The target is an Hpt domain-containing protein from Rhodobacterales.

Target sequence: MINWNKADELREDIGVDDFGEIVEVFLQEVEEELATLTDKPVAELPASMHFLKGSALNLGFEDFAEKCRQGERAANQIEISALLSCYNASKKQFLEKYQLD

Starting nanobody, numbered sequentially along the chain: QVQLVETGGGLVQPGGSLRLSCTASGFTDGPPYMNWVRQAPGKGLEWLSGIFTRPGVAYYADSVKGRFTISRDNAKNTLYLQMNSLQPDDTAVYFCAKPKRILAAFGGGGLEYDYWGQGTQVTVSS

Co-folded model of the target and the binder:
């Protein structure tokens, strides 16, 4: 589930003409953090989940944000593949909505 | 080790101009976005401007729009703030900072920063 009101607020704050390029920066930042998860000890995962949760909320990625919140509270129970699948589904919907794919 | 160093502050008369510099070191690829903020005597932090390295887009607070210009020299990893038409209300310590979250580059969200410079004093006085 994407919070489209939040996503539209972000789009207004950025400006329509620059939205695509700045979203690319935002998603790259998220994906760089996601790529580090398999190489981290469990003790370092809560910080990553906290960062990803905040990024998700700014984009309106509500389902992804909830998975990050759960991972932040219970890092030993994180399923990285499910987290990535949720992110990728959210990213696809987001890019389609704004015709950035 | 990330380090941000501001220079260029000083004493200037009302209506004057100053150019601040912020040199960043210790970033592997340089930060994707940066802010200028200030703190006037006895006041909290005020966001002034943010810039993205790519596409080089900049955002400004209403209080400085049209008077201040943020820019970046990517080859030197240096951020600038050109300040024109300075007024006594612009007296403050000025900081460059790397925000924790991208929304801060637009002046939104909380003013939470990963890295700060030491600040440079700007005093506007007749």
């Amino acid at each position: 589930m994407i919070n489209w009101n939040k996503a539209d607020e972000l789009r207004e704050d950025i400006g329509v003409d620059d939205f695509g390029e700045i979203v690319e920066v935002f998603l790259q930042e998220v994906e760089e953090e996601l790529a580090t998860l398999t190489d981290k000890p469990v003790a370092e995962l809560p910080a990553s989940m906290h960062f990803l949760k905040g990024s998700a909320l700014n984009l309106g990625f509500e389902d992804f944000a909830e998975k990050c919140r759960q991972g932040e509270r219970a890092a030993n129970q994180i399923e990285i593949s499910a987290l990535l699948s949720c992110y990728n589904a959210s990213k696809k919907q987001f890019l389609e909505k704004y015709q950035l794919d | 080790q990330v380090q941000l160093v501001e220079t260029g502050g000083g004493l200037v008369q009302p209506g004057g101009s100053l150019r601040l510099s912020c040199t960043a070191s210790g970033f592997t690829d340089g930060p994707p976005y940066m802010n200028w903020v200030r703190q006037a005597p006895g006041k909290g932090l005020e966001w002034l401007s943010g810039i993205f390295t790519r596409p080089g887009v900049a955002y400004y607070a209403d209080s400085v729009k049209g008077r201040f210009t943020i820019s970046r020299d990517n080859a030197k990893n240096t951020l600038y703030l050109q300040m024109n038409s300075l007024q006594p209300d612009d007296t403050a310590v000025y900081f460059c900072a790397k925000p924790k979250r991208i929304l801060a580059a637009f002046g939104g969200g909380g003013l939470e920063y990963d890295y700060w410079g030491q600040g440079t004093q700007v005093t506007v006085s007749s």

All structures here are computed, so every effect on binding is a prediction rather than a measurement.

## Trial 1: V57I+L103A+Y113F

Nanobody V57 (CDR2) rests against target D18 and L103 (CDR3) against target N58; Y113 (CDR3) has no steady contact. The variant is predicted to bind worse than the parent sequence, our running best, which is replaced only when beaten. No reliable pose emerges, so I can't apportion blame.

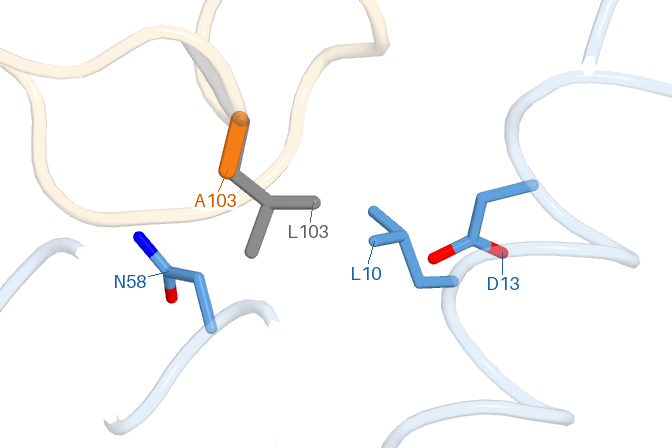
L103A overlaid on the earlier pose near target L10, D13 and N58, with the old side chain gray, the new orange and target residues blue. Here and below, any dashes link polar atoms that lie close in one sampled model; the text counts only contacts that most of the models share.

## Trial 2: D29G+V57I

D29, in CDR1, makes no consistent contact, while V57 meets target D18. My read on this pair is a probable loss in modelled affinity. The nanobody's placement becomes uncertain, leaving no contacts to explain why.

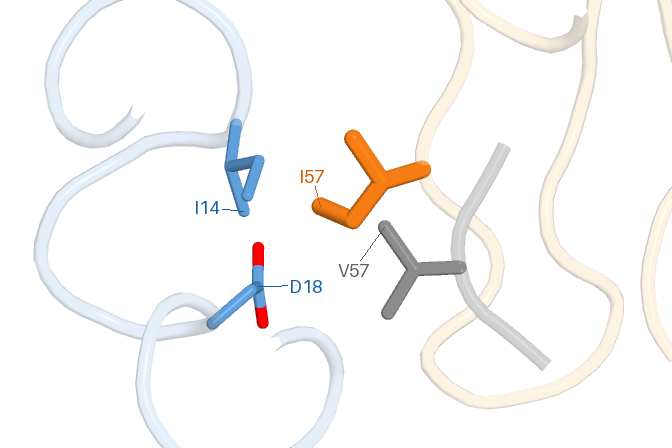
V57I beside target I14 and D18.

## Trial 3: F52L+R54N+F106V

In CDR2, F52 lies against target I22 and R54 forms a salt bridge with target E24; CDR3's F106 covers target I14. Built into the parent sequence, these mutations are predicted to loosen binding. The pose is unreliable, but losing two aromatic rings and a charge pair is plausibly costly.

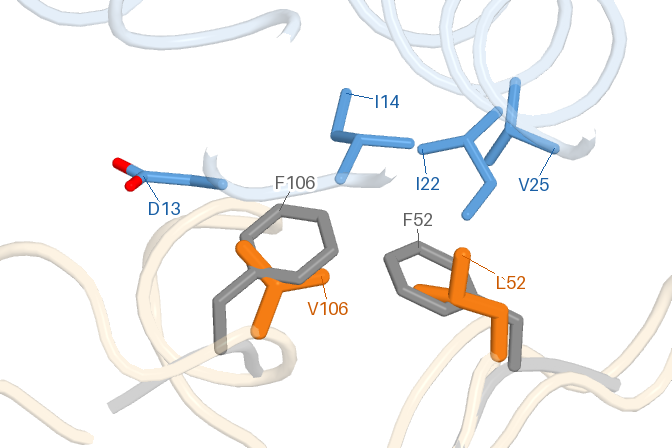
F106V and F52L overlaid on the earlier pose, with target D13, I14, I22 and V25.

## Trial 4: P55I+V57I+Y113F

CDR2's P55 and V57 touch target E21 and D18 respectively, while Y113 has no regular partner. With these mutations, modelled binding appears diminished. Without a trustworthy pose, the cause stays open.

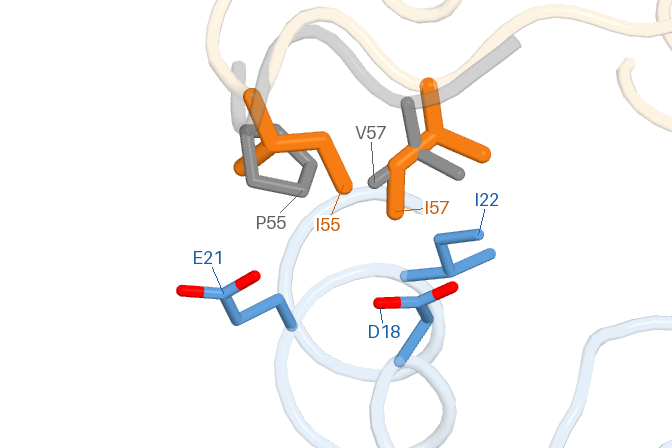
P55I and V57I near target D18, E21 and I22.

## Trial 5: Y59V+R101G

Y59 (CDR2) leans on target I14 and hydrogen-bonds to its backbone; R101 (CDR3) only grazes target H50 and G54. The prediction is an affinity loss. No dependable pose results; valine cannot supply tyrosine's hydrogen bond, though R101G may also contribute.

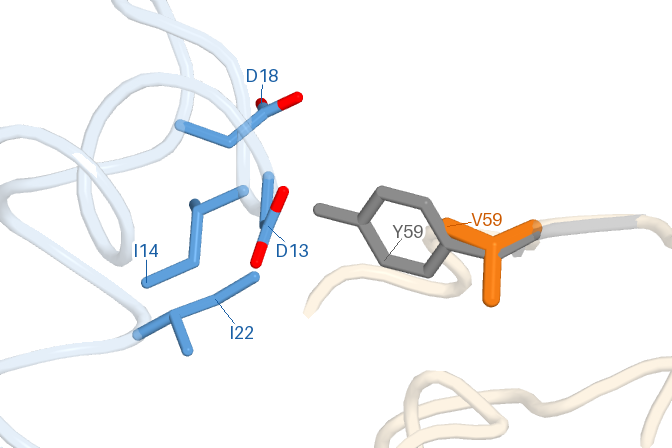
Y59V overlaid on the earlier pose, with target D13, I14, D18 and I22.

## Trial 6: V57I+L103G

This enlarges V57, against target D18, and strips the side chain from L103, against target N58. The variant is a worse predicted binder than the parent sequence. Its placement is unresolved, so I can only suspect the missing leucine or a floppier CDR3.

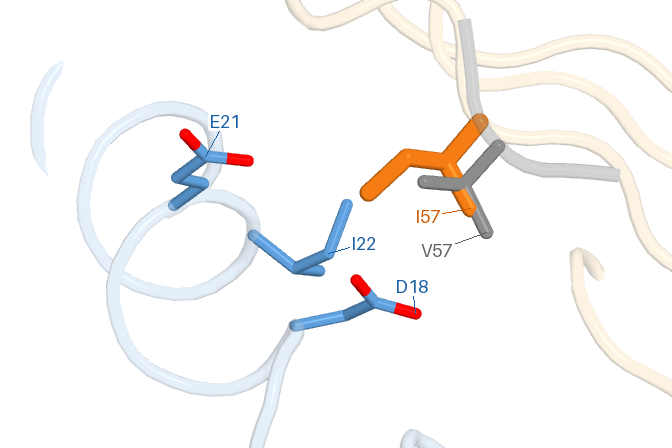
V57I alongside target D18, E21 and I22.

## Trial 7: P32N+Y33R+Y59W

In CDR1, P32 brushes target V25, and Y33 contacts and hydrogen-bonds to target E29; Y59 holds target I14. I read the prediction as a likely affinity loss. Both tyrosine hydroxyls disappear, which might matter, but no convincing pose is available to check.

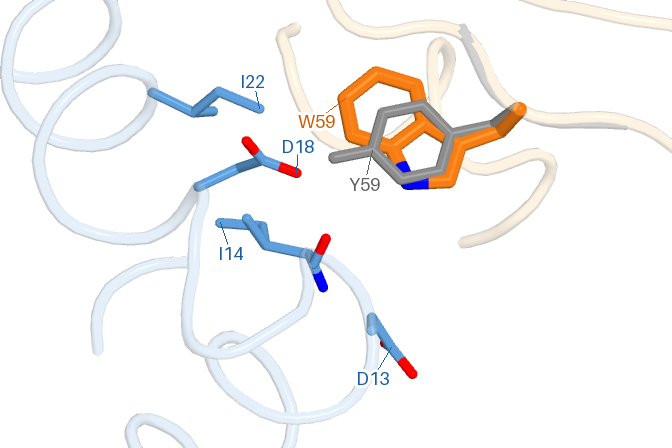
Y59W overlaid on the earlier pose, with target D13, I14, D18 and I22.

## Trial 8: D29G+V57I+R101N

Nanobody D29 lacks a steady partner, V57 meets target D18, and R101 skims target H50 and G54. Introduced together, the mutations tighten predicted binding and are carried forward.

I57 reaches target I22 as well as D18, G29 stays unengaged, and N101 brushes target N58. Only R101N separates this from trial 2, so it makes the difference in this background. Its faint contact explains little; perhaps arginine was too bulky here.

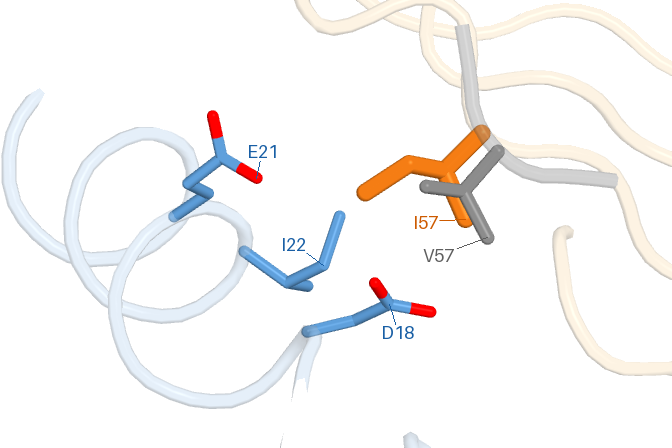
V57I with target D18, E21 and I22.

## Trial 9: L103A+G107L

Within CDR3, L103 sits against target N58 and G107 has no stable contact. With both mutated, computed binding appears weaker. A103 hardly reaches target N58 and L107 finds no lasting partner, suggesting packing is lost without compensation.

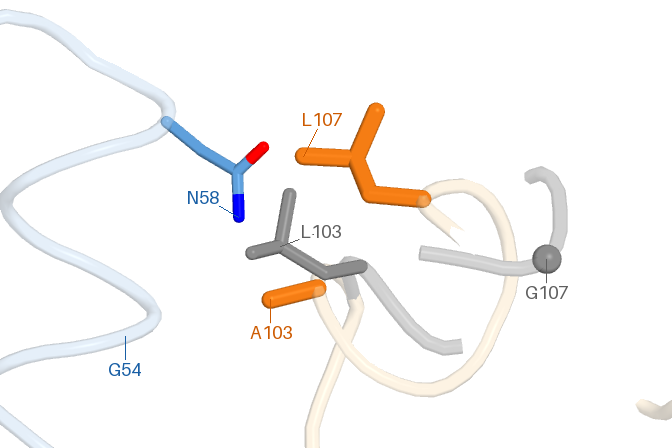
L103A and G107L near target G54 and N58, with the old binder overlaid on the new pose.

## Trial 10: G56N+A104I

Neither G56 (CDR2) nor A104 (CDR3) consistently touches the target. My reading is that predicted affinity probably falls. Neither replacement engages, although nanobody I102 picks up target V25. The contacts don't explain this result.

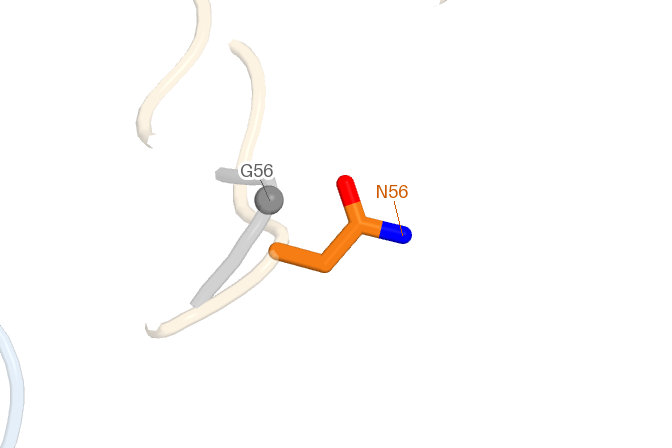
G56N, with no target residue close enough to draw.

## Trial 11: A105G+G107L

A105 and G107, both in CDR3, lack steady target contacts. Engineered into the parent sequence, the pair greatly tightens predicted binding and is kept.

L107 now lies against target D13. Nanobody F52 gains target F26, and N101 settles against target F51, hydrogen-bonding to its backbone, while Y33 releases target E29. Since L107 found no partner in trial 9, I suspect G105 or the retained L103 lets the loop seat differently, but neither mutation is tested alone.

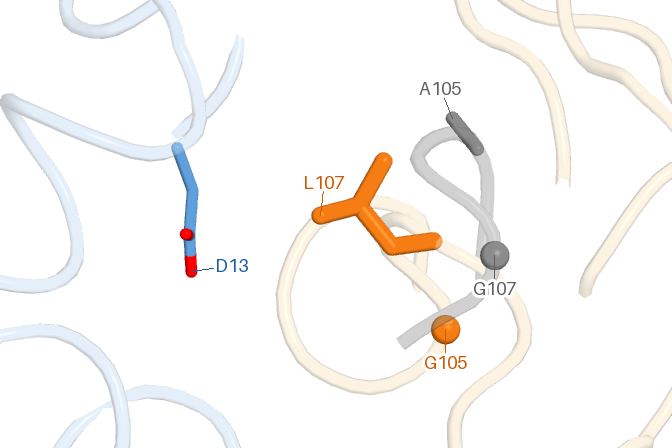
G107L and A105G near target D13.

## Trial 12: P32S+I57V+K100R

Nanobody P32 grazes target V25, I57 contacts target D18 and I22, and K100 (CDR3) skims target E29 and F51. Predicted affinity is about level, so the parent sequence stays.

V57 loses target I22, but nanobody Y59 picks it up, possibly compensating. S32 and R100 remain marginal, the latter also brushing target A47.

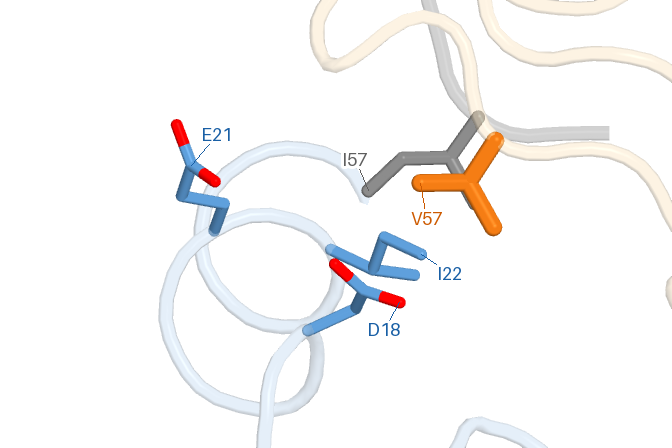
I57V beside target D18, E21 and I22.

## Trial 13: N101A+G108P

N101 rests on target F51, hydrogen-bonding to that backbone and to target S55; G108 (CDR3) has no steady contact. The variant is expected to bind worse than the parent sequence.

A101 still touches target F51, and L107 shifts from target D13 to N58. The lost amide hydrogen bonds are a plausible cause, though proline could also constrain the loop.

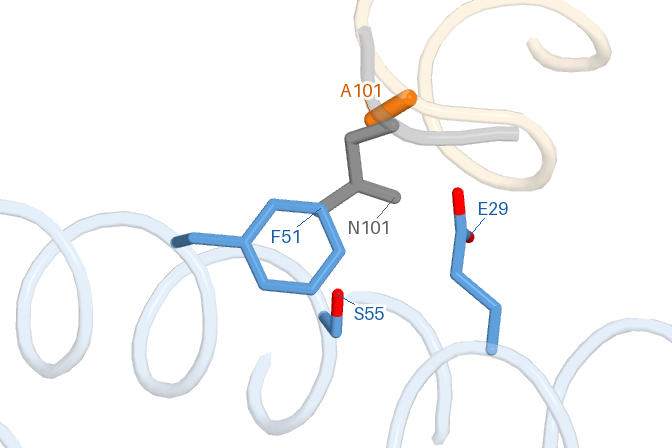
N101A with target E29, F51 and S55.

## Trial 14: N101H+L103A

N101 bonds to target F51 and S55. L103 by now nestles among target L10, F26, S55, N58 and L59, its backbone hydrogen-bonded to target E29. I take the prediction as a probable drop in affinity.

H101 keeps target F51 but neither hydrogen bond. A103 adds a backbone bond to target N58 yet falls short of target L10 and L59, and nanobody F52, I57 and F106 each shed some packing. Either mutation could be responsible.

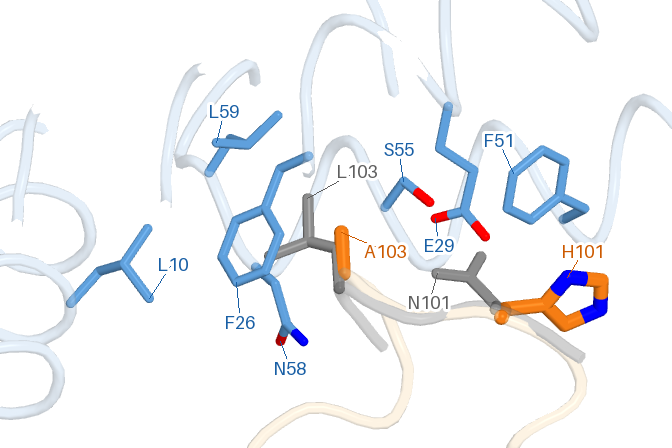
L103A and N101H among target L10, F26, E29, F51, S55, N58 and L59.

## Trial 15: I57R+L103N

I57 lies on target D18 and I22, while L103 occupies the hydrophobic patch of target L10, F26 and L59. Placed in the parent sequence, these mutations sharply loosen predicted binding.

R57 forms a salt bridge with target D18, N103 hydrogen-bonds to target F51, S55 and N58, and Y33 regains target E29. But N103 leaves the hydrophobic patch, F52 loses target V25 and F26, and N101 loses its backbone partner. Polar groups pay to shed water, so the new bonds probably cannot replace the lost packing.

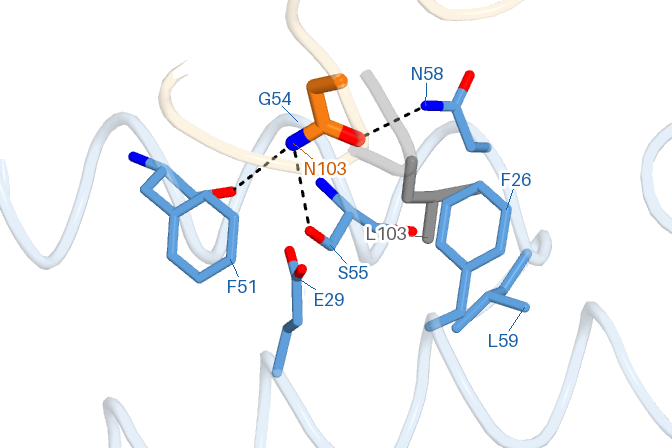
L103N among target F26, F51, S55, N58 and L59.

## Trial 16: P55I+L103G

P55 contacts target E21 and I22, and L103 fills the patch around target F26. With these mutations present, modelled binding appears reduced.

I55 only skims proline's partners, and G103 scarcely meets target F26 and N58. N101 loses its bond to target S55, and F106 leaves target F26, suggesting the leucine also supports its neighbours.

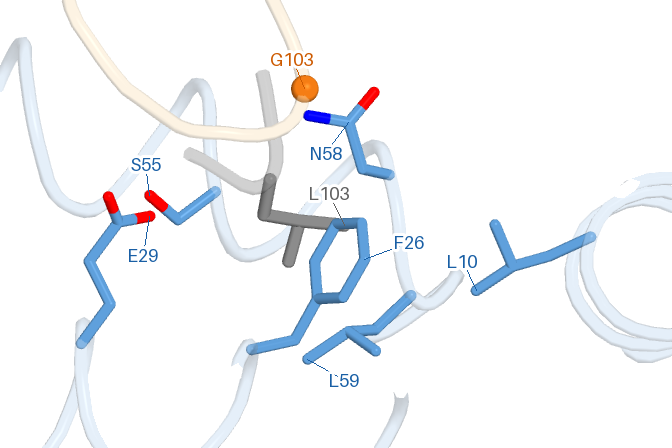
L103G with target L10, F26, E29, S55, N58 and L59.

## Trial 17: P55I+Y113F

P55 again starts against target E21 and I22, with Y113 lacking a steady contact. The prediction is an affinity gain, and both mutations are kept.

I55 touches those residues only lightly and F113 stays unengaged, so contacts don't explain the gain. Both featured in trial 4's loss, suggesting that background matters.

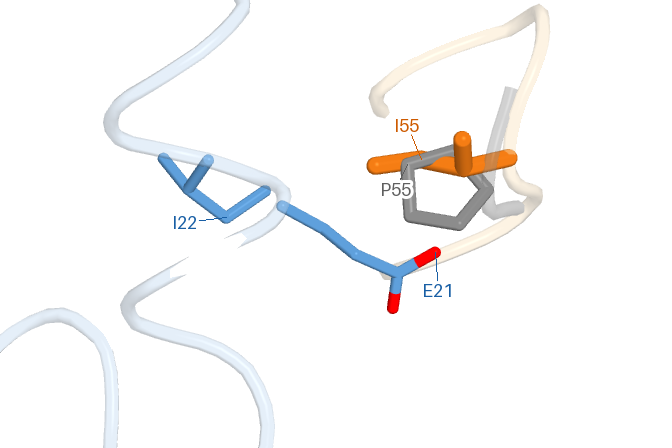
P55I beside target E21 and I22.

## What the predictions favor

The best design carries D29G+P55I+V57I+R101N+A105G+G107L+Y113F and is predicted to bind far better than the start, in a confidently modelled pose.

Final sequence: QVQLVETGGGLVQPGGSLRLSCTASGFTGGPPYMNWVRQAPGKGLEWLSGIFTRIGIAYYADSVKGRFTISRDNAKNTLYLQMNSLQPDDTAVYFCAKPKNILAGFLGGGLEFDYWGQGTQVTVSS

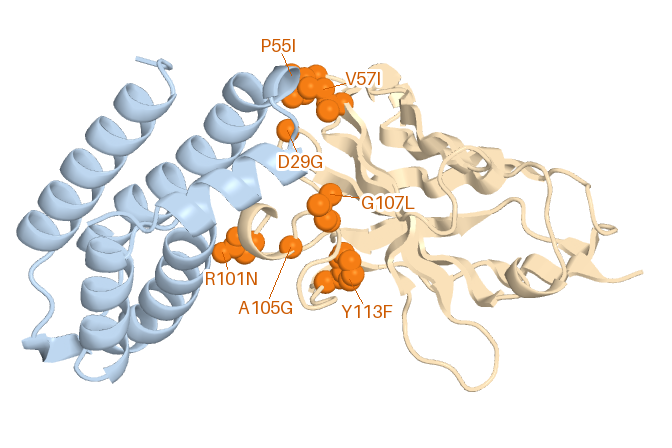
The final complex, target pale blue and nanobody pale orange, with side chains that differ from the start as orange spheres.

The predictions favor hydrophobic coverage of the target's helices, with a few well-placed hydrogen bonds. In CDR3, that means leucine at 103 against target L10, F26 and L59, phenylalanine at 106 over target L10, D13, I14 and F26, and leucine at 107 on target D13, alongside glycine at 105. Nanobody I102 adds packing on target F26, and the backbones of I102 and L103 bond to target E29. Position 101 suits a compact amide that reaches target S55 and the F51 backbone.

In CDR2, the models favor an aromatic F52 across target I22, V25 and F26, tyrosine at 59 bonding to the backbone of target I14, and a branched aliphatic residue at 57 beside target D18.

They argue against shrinking nanobody L103 or making it polar, removing the N101 amide, and trading nonpolar packing for extra polar bonds. These mutations came in combinations, so individual preferences remain inferences.